# Mutating a helical minibinder against CsgE

The target was the curli production assembly/transport component CsgE from Vibrio.

Target sequence: MENGQQLESNDSLNLNDVNGLIIDRTMTGIGSNFYTEFSKYMNESQPDLNENFTVKERATASQGSIITVWHSQKVVYRTTLSPGARQAREKAQAAVATVSNYLLRWKIERLYSDTFDLDHDELQ

Starting binder sequence: SRLRELRDEAQAAYNELDQEYAAVAARVLATGDPEDIRLLREMAGRFAFLDDRLDRLEEEIARQ

Predicted starting complex, target first:
């Protein structure tokens, strides 16, 4: 009934010499710029990252793109991109802040899974 | 614009909730107080609401 198997033993997870994966699914130059800045700042701020994220890009009906950052099947960050490397960098930095705060919440929910009413699928 | 003003207001509320969450989480990690843990669960619902609101506002702004 109590299920703390995920991350319950940090020593059993000492296989991680590698930061978690940040997967690039962007399609445009400005989207790639966002991915590169996001990946760089995530690795700098979260050197022990053990979770995977995916950066996706979709075209809009107007000009520009929608960037989403996914953790598993959940969108953690969403923004629009217009042309401009400075804007892409600024939004990548905001994304890192948002994802980092999400990771704190995600870890807390796993540590206290009974209180947060998580099921087994959510604990993976 | 009004749409942008609404987005900025929702973002400010989100940022304030982030700060409150971090403070309570620090207490939980230090003490394990069950009342603080329940408060974090209540905040998770507030995050879900603000996440959804911000997603909708950003998408509508993108359509402008």
């Amino acid at each position: 009934m109590e299920n703390g198997q995920q991350l319950e033993s940090n020593d059993s997870l000492n296989l991680n010499d590698v930061n978690g994966l940040i997967i690039d699914r962007t399609m445009t130059g400005i989207g790639s710029n966002f991915y590169t800045e996001f990946s760089k700042y995530m690795n700098e701020s979260q050197p022990d990252l053990n979770e995977n994220f995916t950066v996706k890009e979709r075209a809009t009906a107007s000009q520009g793109s929608i960037i989403t950052v996914w953790h598993s099947q959940k969108v953690v960050y969403r923004t629009t991109l217009s042309p401009g490397a400075r804007q892409a960098r600024e939004k990548a930095q905001a994304a890192v802040a948002t994802v980092s705060n999400y990771l704190l919440r995600w870890k807390i929910e796993r540590l206290y899974s009974d209180t947060f009413d998580l099921d087994h699928d959510e604990l993976q | 614009s009004r749409l942008r003003e609404l987005r900025d207001e929702a973002q400010a509320a989100y940022n304030e909730l982030d700060q409150e969450y971090a403070a309570v989480a620090a207490r939980v990690l230090a003490t394990g107080d069950p009342e603080d843990i329940r408060l974090l669960r209540e905040m998770a619902g507030r995050f879900a609401f603000l996440d959804d609101r911000l997603d909708r506002l950003e998408e509508e702004i993108a359509r402008q």

All structures and binding outcomes described here were computed, and none was measured in an experiment.

1. The mutation Ala44Asp was predicted to bind far worse than the starting design, which remained the parent, meaning the best design so far. Ala44, in binder helix 2, had only grazed target Glu109 and Phe116, and the aspartate variant could not be placed reliably on the target. A carboxylate beside another acid and an aromatic ring probably suffered both repulsion and poor solvation.

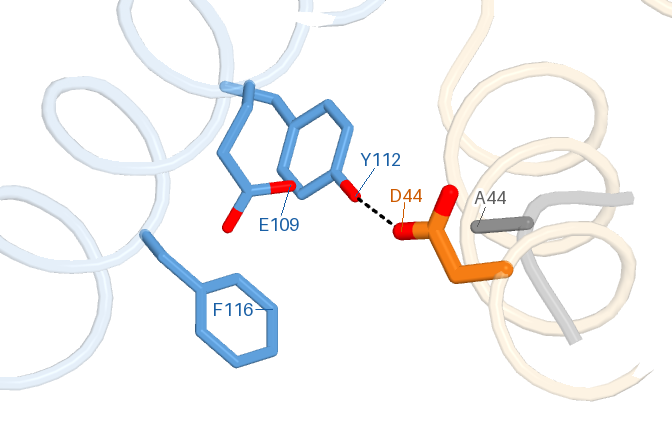
Ala44Asp, with the old side chain in gray, the new one in orange, and target Glu109, Tyr112 and Phe116 in blue. These views use one predicted model apiece and draw its polar contacts as dashes; the discussion ignores those that don't recur across predictions.

2. Asp18Ala + Leu40Tyr ranked far below the parent. In helix 1, Asp18 had hydrogen-bonded to target Asn101 and formed a salt bridge with target Arg105, while Leu40 in helix 2 lightly touched target Ile108 and Phe116. No dependable complex emerged. Alanine cannot make those polar bonds, and tyrosine may have been too large, but this round did not separate the effects.

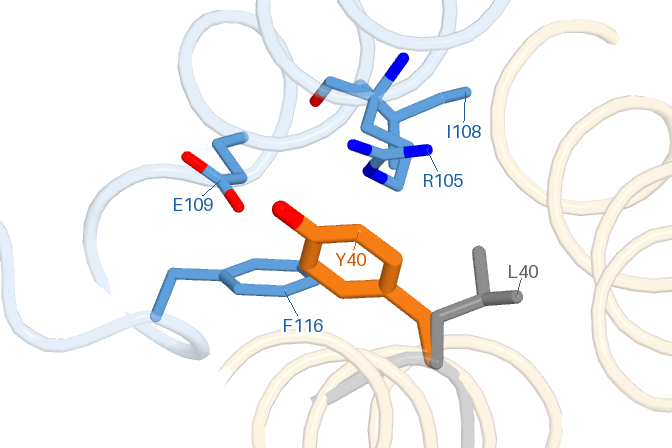
Leu40Tyr laid onto the parent's pose, with target Arg105, Ile108, Glu109 and Phe116.

3. Arg41Val + Phe47Trp was expected to reduce affinity sharply, and left the binding mode uncertain. In the parent's helix 2, Arg41 hydrogen-bonded to the backbone of target Thr115 and rested on target Phe116, while Phe47 lay against target Arg105. Valine lacks arginine's reach and side-chain donors, and tryptophan needs more room than phenylalanine, so either mutation could have been responsible.

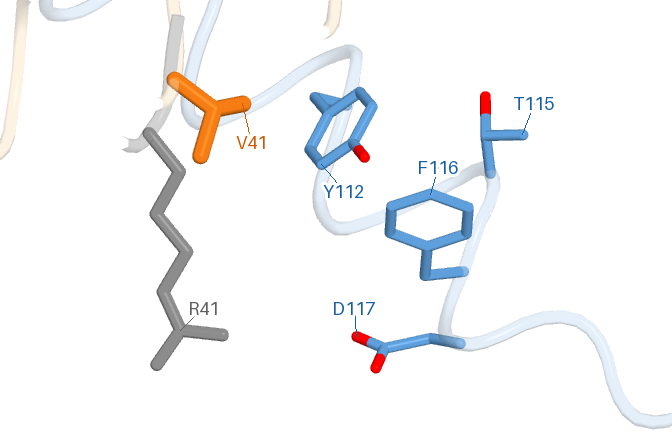
Arg41Val beside target Tyr112, Thr115, Phe116 and Asp117.

4. Leu40Phe alone was predicted to be strongly deleterious. Leucine's marginal contact with target Ile108 and Phe116 might have suggested space to fill, yet the phenylalanine variant had no well-defined placement. Both aromatic residues tried here had now appeared in much poorer designs, suggesting that a rigid ring did not fit.

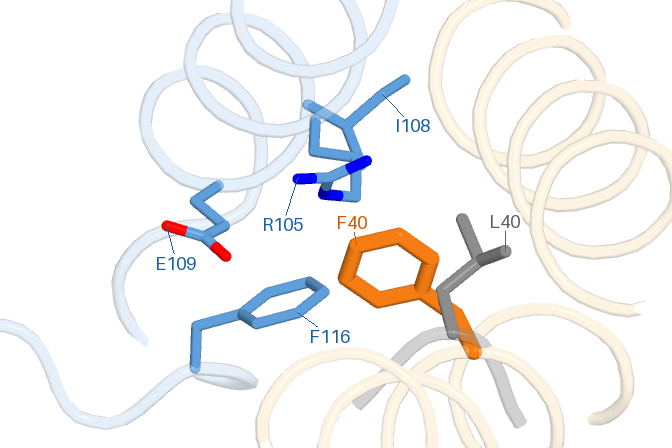
Leu40Phe superimposed on the parent's pose, near target Arg105, Ile108, Glu109 and Phe116.

5. Ile37Leu + Arg41Lys was predicted to bind better, and this design became the parent. In helix 2, Leu37 sat against target Tyr112 and Thr115, as isoleucine had. Lys41 retained the hydrogen bond to the target's Thr115 backbone and the contact with its Phe116, and added packing against Thr115. Both mutations preserved chemistry while adjusting shape, which may have given a closer fit, although neither could be credited individually.

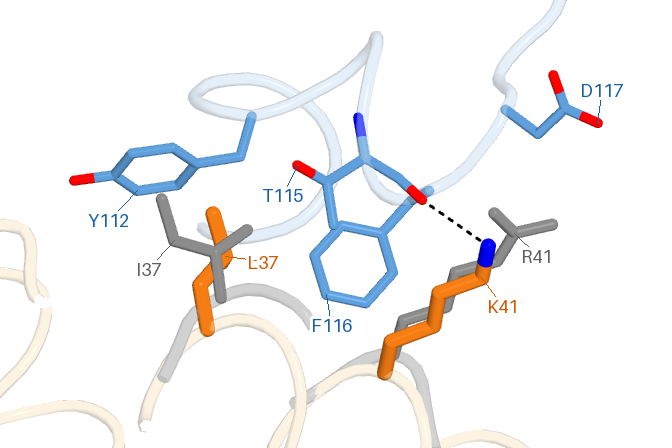
Ile37Leu + Arg41Lys with target Tyr112, Thr115, Phe116 and Asp117.

6. With Lys41Trp + Glu59Val, the binder was predicted to bind far more weakly than the new parent. The mutations removed the amine that bonded to the backbone of target Thr115 and, farther along helix 2, the acid that paired with target Arg78. No credible pose was found, perhaps because polar anchors had been lost toward both ends of the helix.

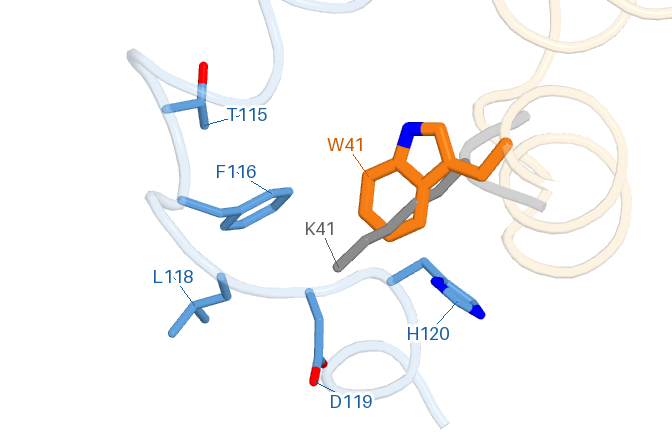
Lys41Trp among target Thr115, Phe116, Leu118, Asp119 and His120.

7. Lys41Ser ranked much lower than the parent and gave no reliable complex. Serine can donate a hydrogen bond, but it was probably too short to reach the backbone of target Thr115 or cover target Phe116. This single mutation suggested that polarity was not enough at binder position 41, and that length mattered too.

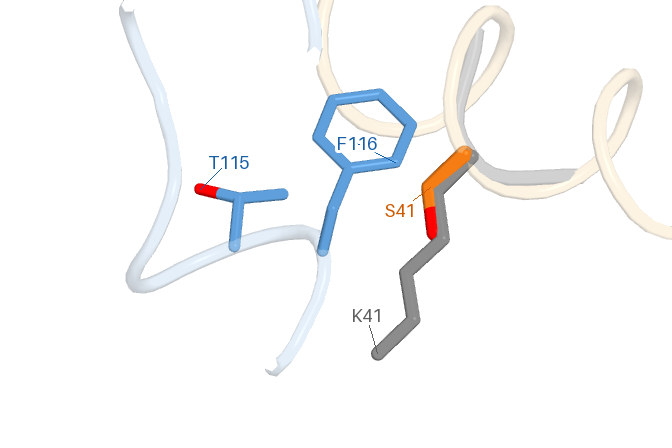
Lys41Ser overlaid on the parent's pose, next to target Thr115 and Phe116.

8. Tyr14Ala + Tyr21Trp was predicted to bind far worse. Along helix 1, Tyr14 had touched target Thr98 and hydrogen-bonded to target Arg105, while Tyr21 lay across target Leu104 and Arg105. The variant's position could not be established. One partner of that arginine had been truncated and another enlarged, so the cause remained ambiguous.

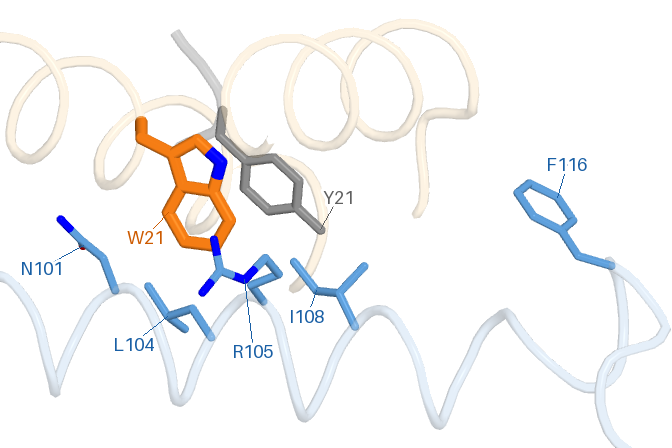
Tyr21Trp with target Asn101, Leu104, Arg105, Ile108 and Phe116.

9. Leu37Phe was expected to reduce affinity greatly. Both leucine and isoleucine had fitted against target Tyr112 and Thr115, whereas phenylalanine yielded no trustworthy arrangement. Since all three are hydrophobic, the likely problem was the size and flat shape of the ring.

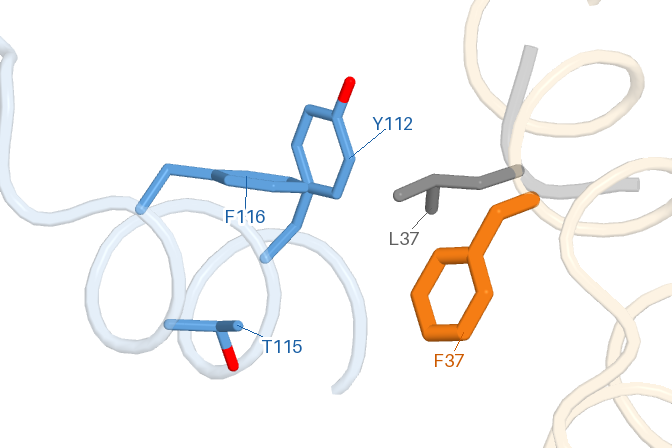
Leu37Phe near target Tyr112, Thr115 and Phe116.

10. Tyr21Lys + Leu37Ile was predicted to be highly deleterious, with no settled binding mode. Lysine replaced the ring that had covered target Leu104 and Arg105, and isoleucine restored the starting residue opposite target Tyr112 and Thr115. Because the starting design had accommodated Ile37, suspicion fell mainly on Lys21, although the reversion may also have carried a cost.

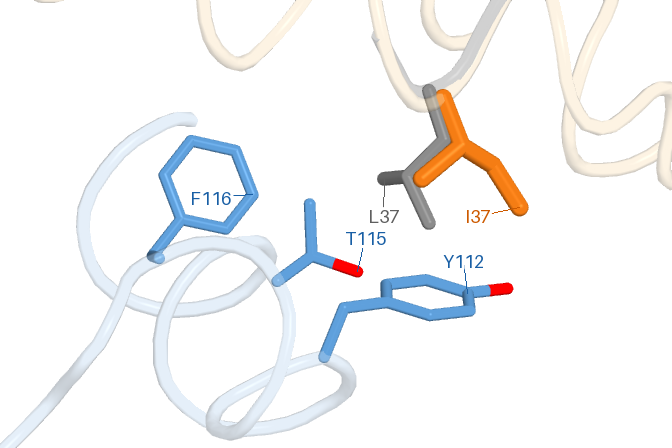
Leu37Ile placed on the parent's pose, with target Tyr112, Thr115 and Phe116.

11. Ala25Leu ranked far lower than the parent. The methyl group of Ala25, in helix 1, already met target Leu104 and Ile108, and the leucine variant could not be positioned with confidence. Binder and target probably approached too closely here to admit a larger side chain, even a hydrophobic one.

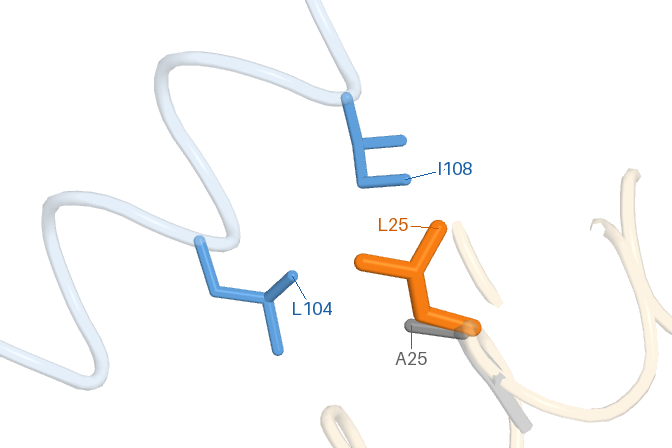
Ala25Leu laid onto the parent's pose, beside target Leu104 and Ile108.

12. Arg7Tyr + Leu37Phe was predicted to bind much more weakly. In helix 1, Arg7 had lacked a steady partner, whereas Tyr7 reached target Arg78; Phe37 still met target Tyr112 and Thr115. The binder shifted, gaining contacts from its Gln11, Ala22 and Asp51 to target Arg78, Asn101 and Lys74, respectively. However, binder Tyr21 left target Leu104, and binder Lys41 lost its hydrogen bond and packing with target Thr115. The new contacts apparently did not compensate, consistent with the poor showing of Phe37 alone.

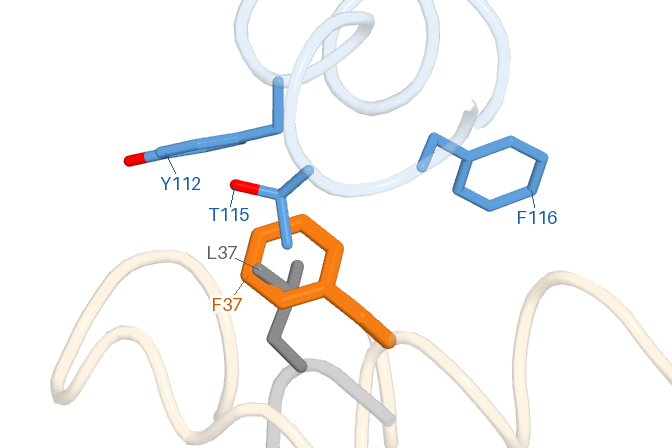
Leu37Phe in the double mutant, with target Tyr112, Thr115 and Phe116.

13. Tyr21Trp by itself was predicted to bind far worse, so it was sufficient for a loss like that in round 8. Tyrosine had fitted over target Leu104 and Arg105, but the variant gave no convincing complex, possibly because the indole was too broad. The separate importance of binder Tyr14 remained unknown.

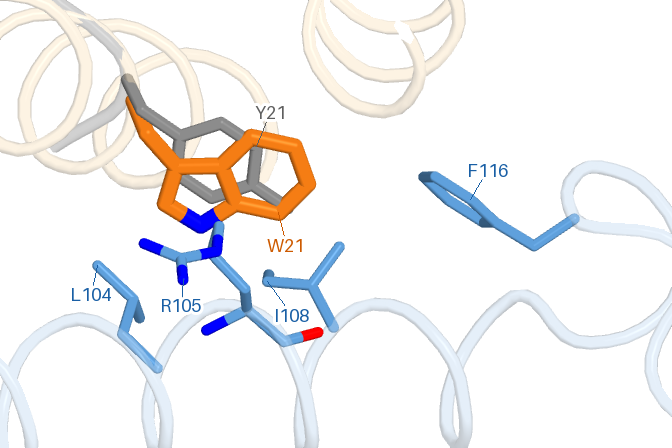
Tyr21Trp superimposed on the parent's pose, with target Leu104, Arg105, Ile108 and Phe116.

14. Gln11Met + Tyr21Arg was predicted to be roughly neutral, and the parent was retained. Gln11 in helix 1 had made no lasting contact, but Met11 leaned on target Arg78. Arg21 lay against target Arg105 despite their like charges. The pose shifted, bringing binder Val28, Leu29 and Pro34 onto target Ile108, Leu104 and Phe116, respectively, while binder Tyr14 and Asp18 lost their hydrogen bonds to target Arg105 and Asn101. Added nonpolar packing may have offset the polar losses, making tyrosine replaceable at position 21 in this setting.

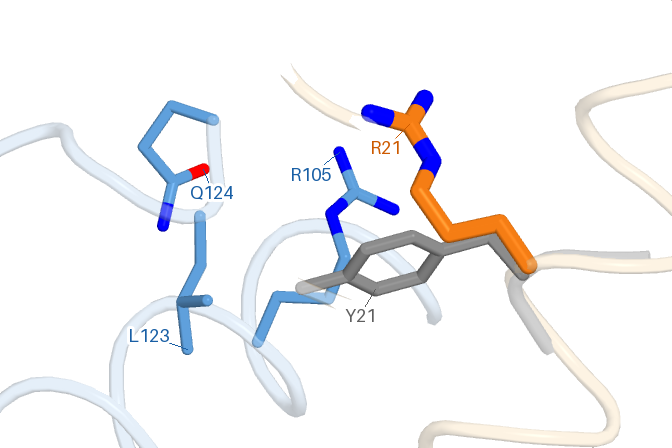
Tyr21Arg, with the parent laid onto the new pose, near target Arg105, Leu123 and Gln124.

15. Ala22Pro + Ala62Gln ranked higher and was carried forward as the parent. In helix 1, Pro22 brushed target Asn101 as well as the Leu104 that alanine had grazed. Near the end of helix 2, Gln62 kept alanine's contact with target Ile66. Elsewhere, binder Asp51 gained a salt bridge to target Lys74, and binder Glu59 lost its bridge to target Arg78. These contacts did not clearly explain the gain, particularly as proline usually strains a helix.

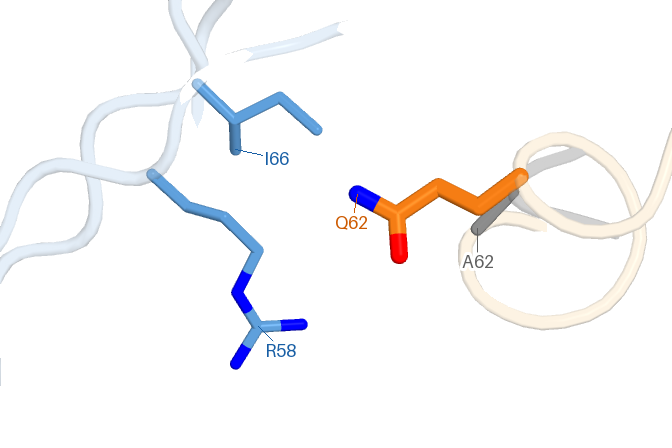
Ala62Gln, with the earlier binder laid onto the new pose, beside target Arg58 and Ile66.

16. Glu58Phe was expected to enhance affinity greatly, and it was kept. This helix 2 glutamate had rested only against target Arg78, whereas phenylalanine spanned target Ile66, Arg78 and Thr79. Binder Asp51 also gained a salt bridge to target Arg78, binder Leu54 closed against the same arginine, and binder Gln62 hydrogen-bonded to target Arg58. An aromatic ring suits both an isoleucine and the flat face of an arginine, and it probably seated this end of the helix more fully.

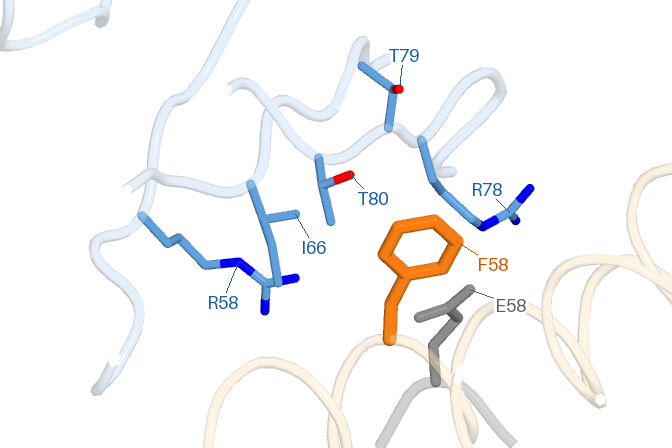
Glu58Phe with target Arg58, Ile66, Arg78, Thr79 and Thr80.

The best design overall came from round 16 and carried Ala22Pro + Ile37Leu + Arg41Lys + Glu58Phe + Ala62Gln. It ranked far above the starting design, and its interface was predicted with confidence.

Final binder sequence: SRLRELRDEAQAAYNELDQEYPAVAARVLATGDPEDLRLLKEMAGRFAFLDDRLDRLFEEIQRQ

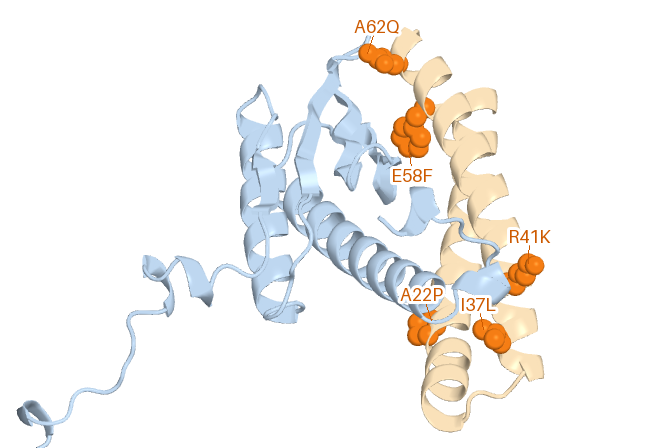
The final complex, with the target in pale blue, the binder in pale orange, and side chains that differ from the start as orange spheres.

On binder helix 1, the predictions favored Tyr14 and Asp18 as polar partners for target Arg105, with Asp18 also meeting target Asn101. Binder Tyr21, Pro22, Ala25, Val28 and Leu29 covered the target's nonpolar strip of Leu104, Ile108 and Tyr112.

On helix 2, they favored aliphatic residues at positions 37 and 40 and a small, uncharged residue at 44, facing the target surface from Ile108 to Phe116, with binder Phe47 against target Arg105. Position 41 suited a long, positive hydrogen-bond donor, and the final lysine reached both the backbone of target Thr115 and the carboxylate of target Asp117. Around target Arg78, the preferred binder residues were acidic Asp51 and Asp55, nonpolar Leu54 and especially aromatic Phe58, the clearest single gain. Beyond them, binder Gln62 hydrogen-bonded to target Arg58 and the nearby backbone. Several of these preferences rested on modelled contacts and were never tested singly.

The predictions argued against extra bulk at binder position 25, aromatic rings at 37 and 40, tryptophan at 21, a short side chain at 41 and aspartate at 44. They favored preserving the close fit along the target's helix while adding aromatic contact on the strands around its Ile66 and Arg78.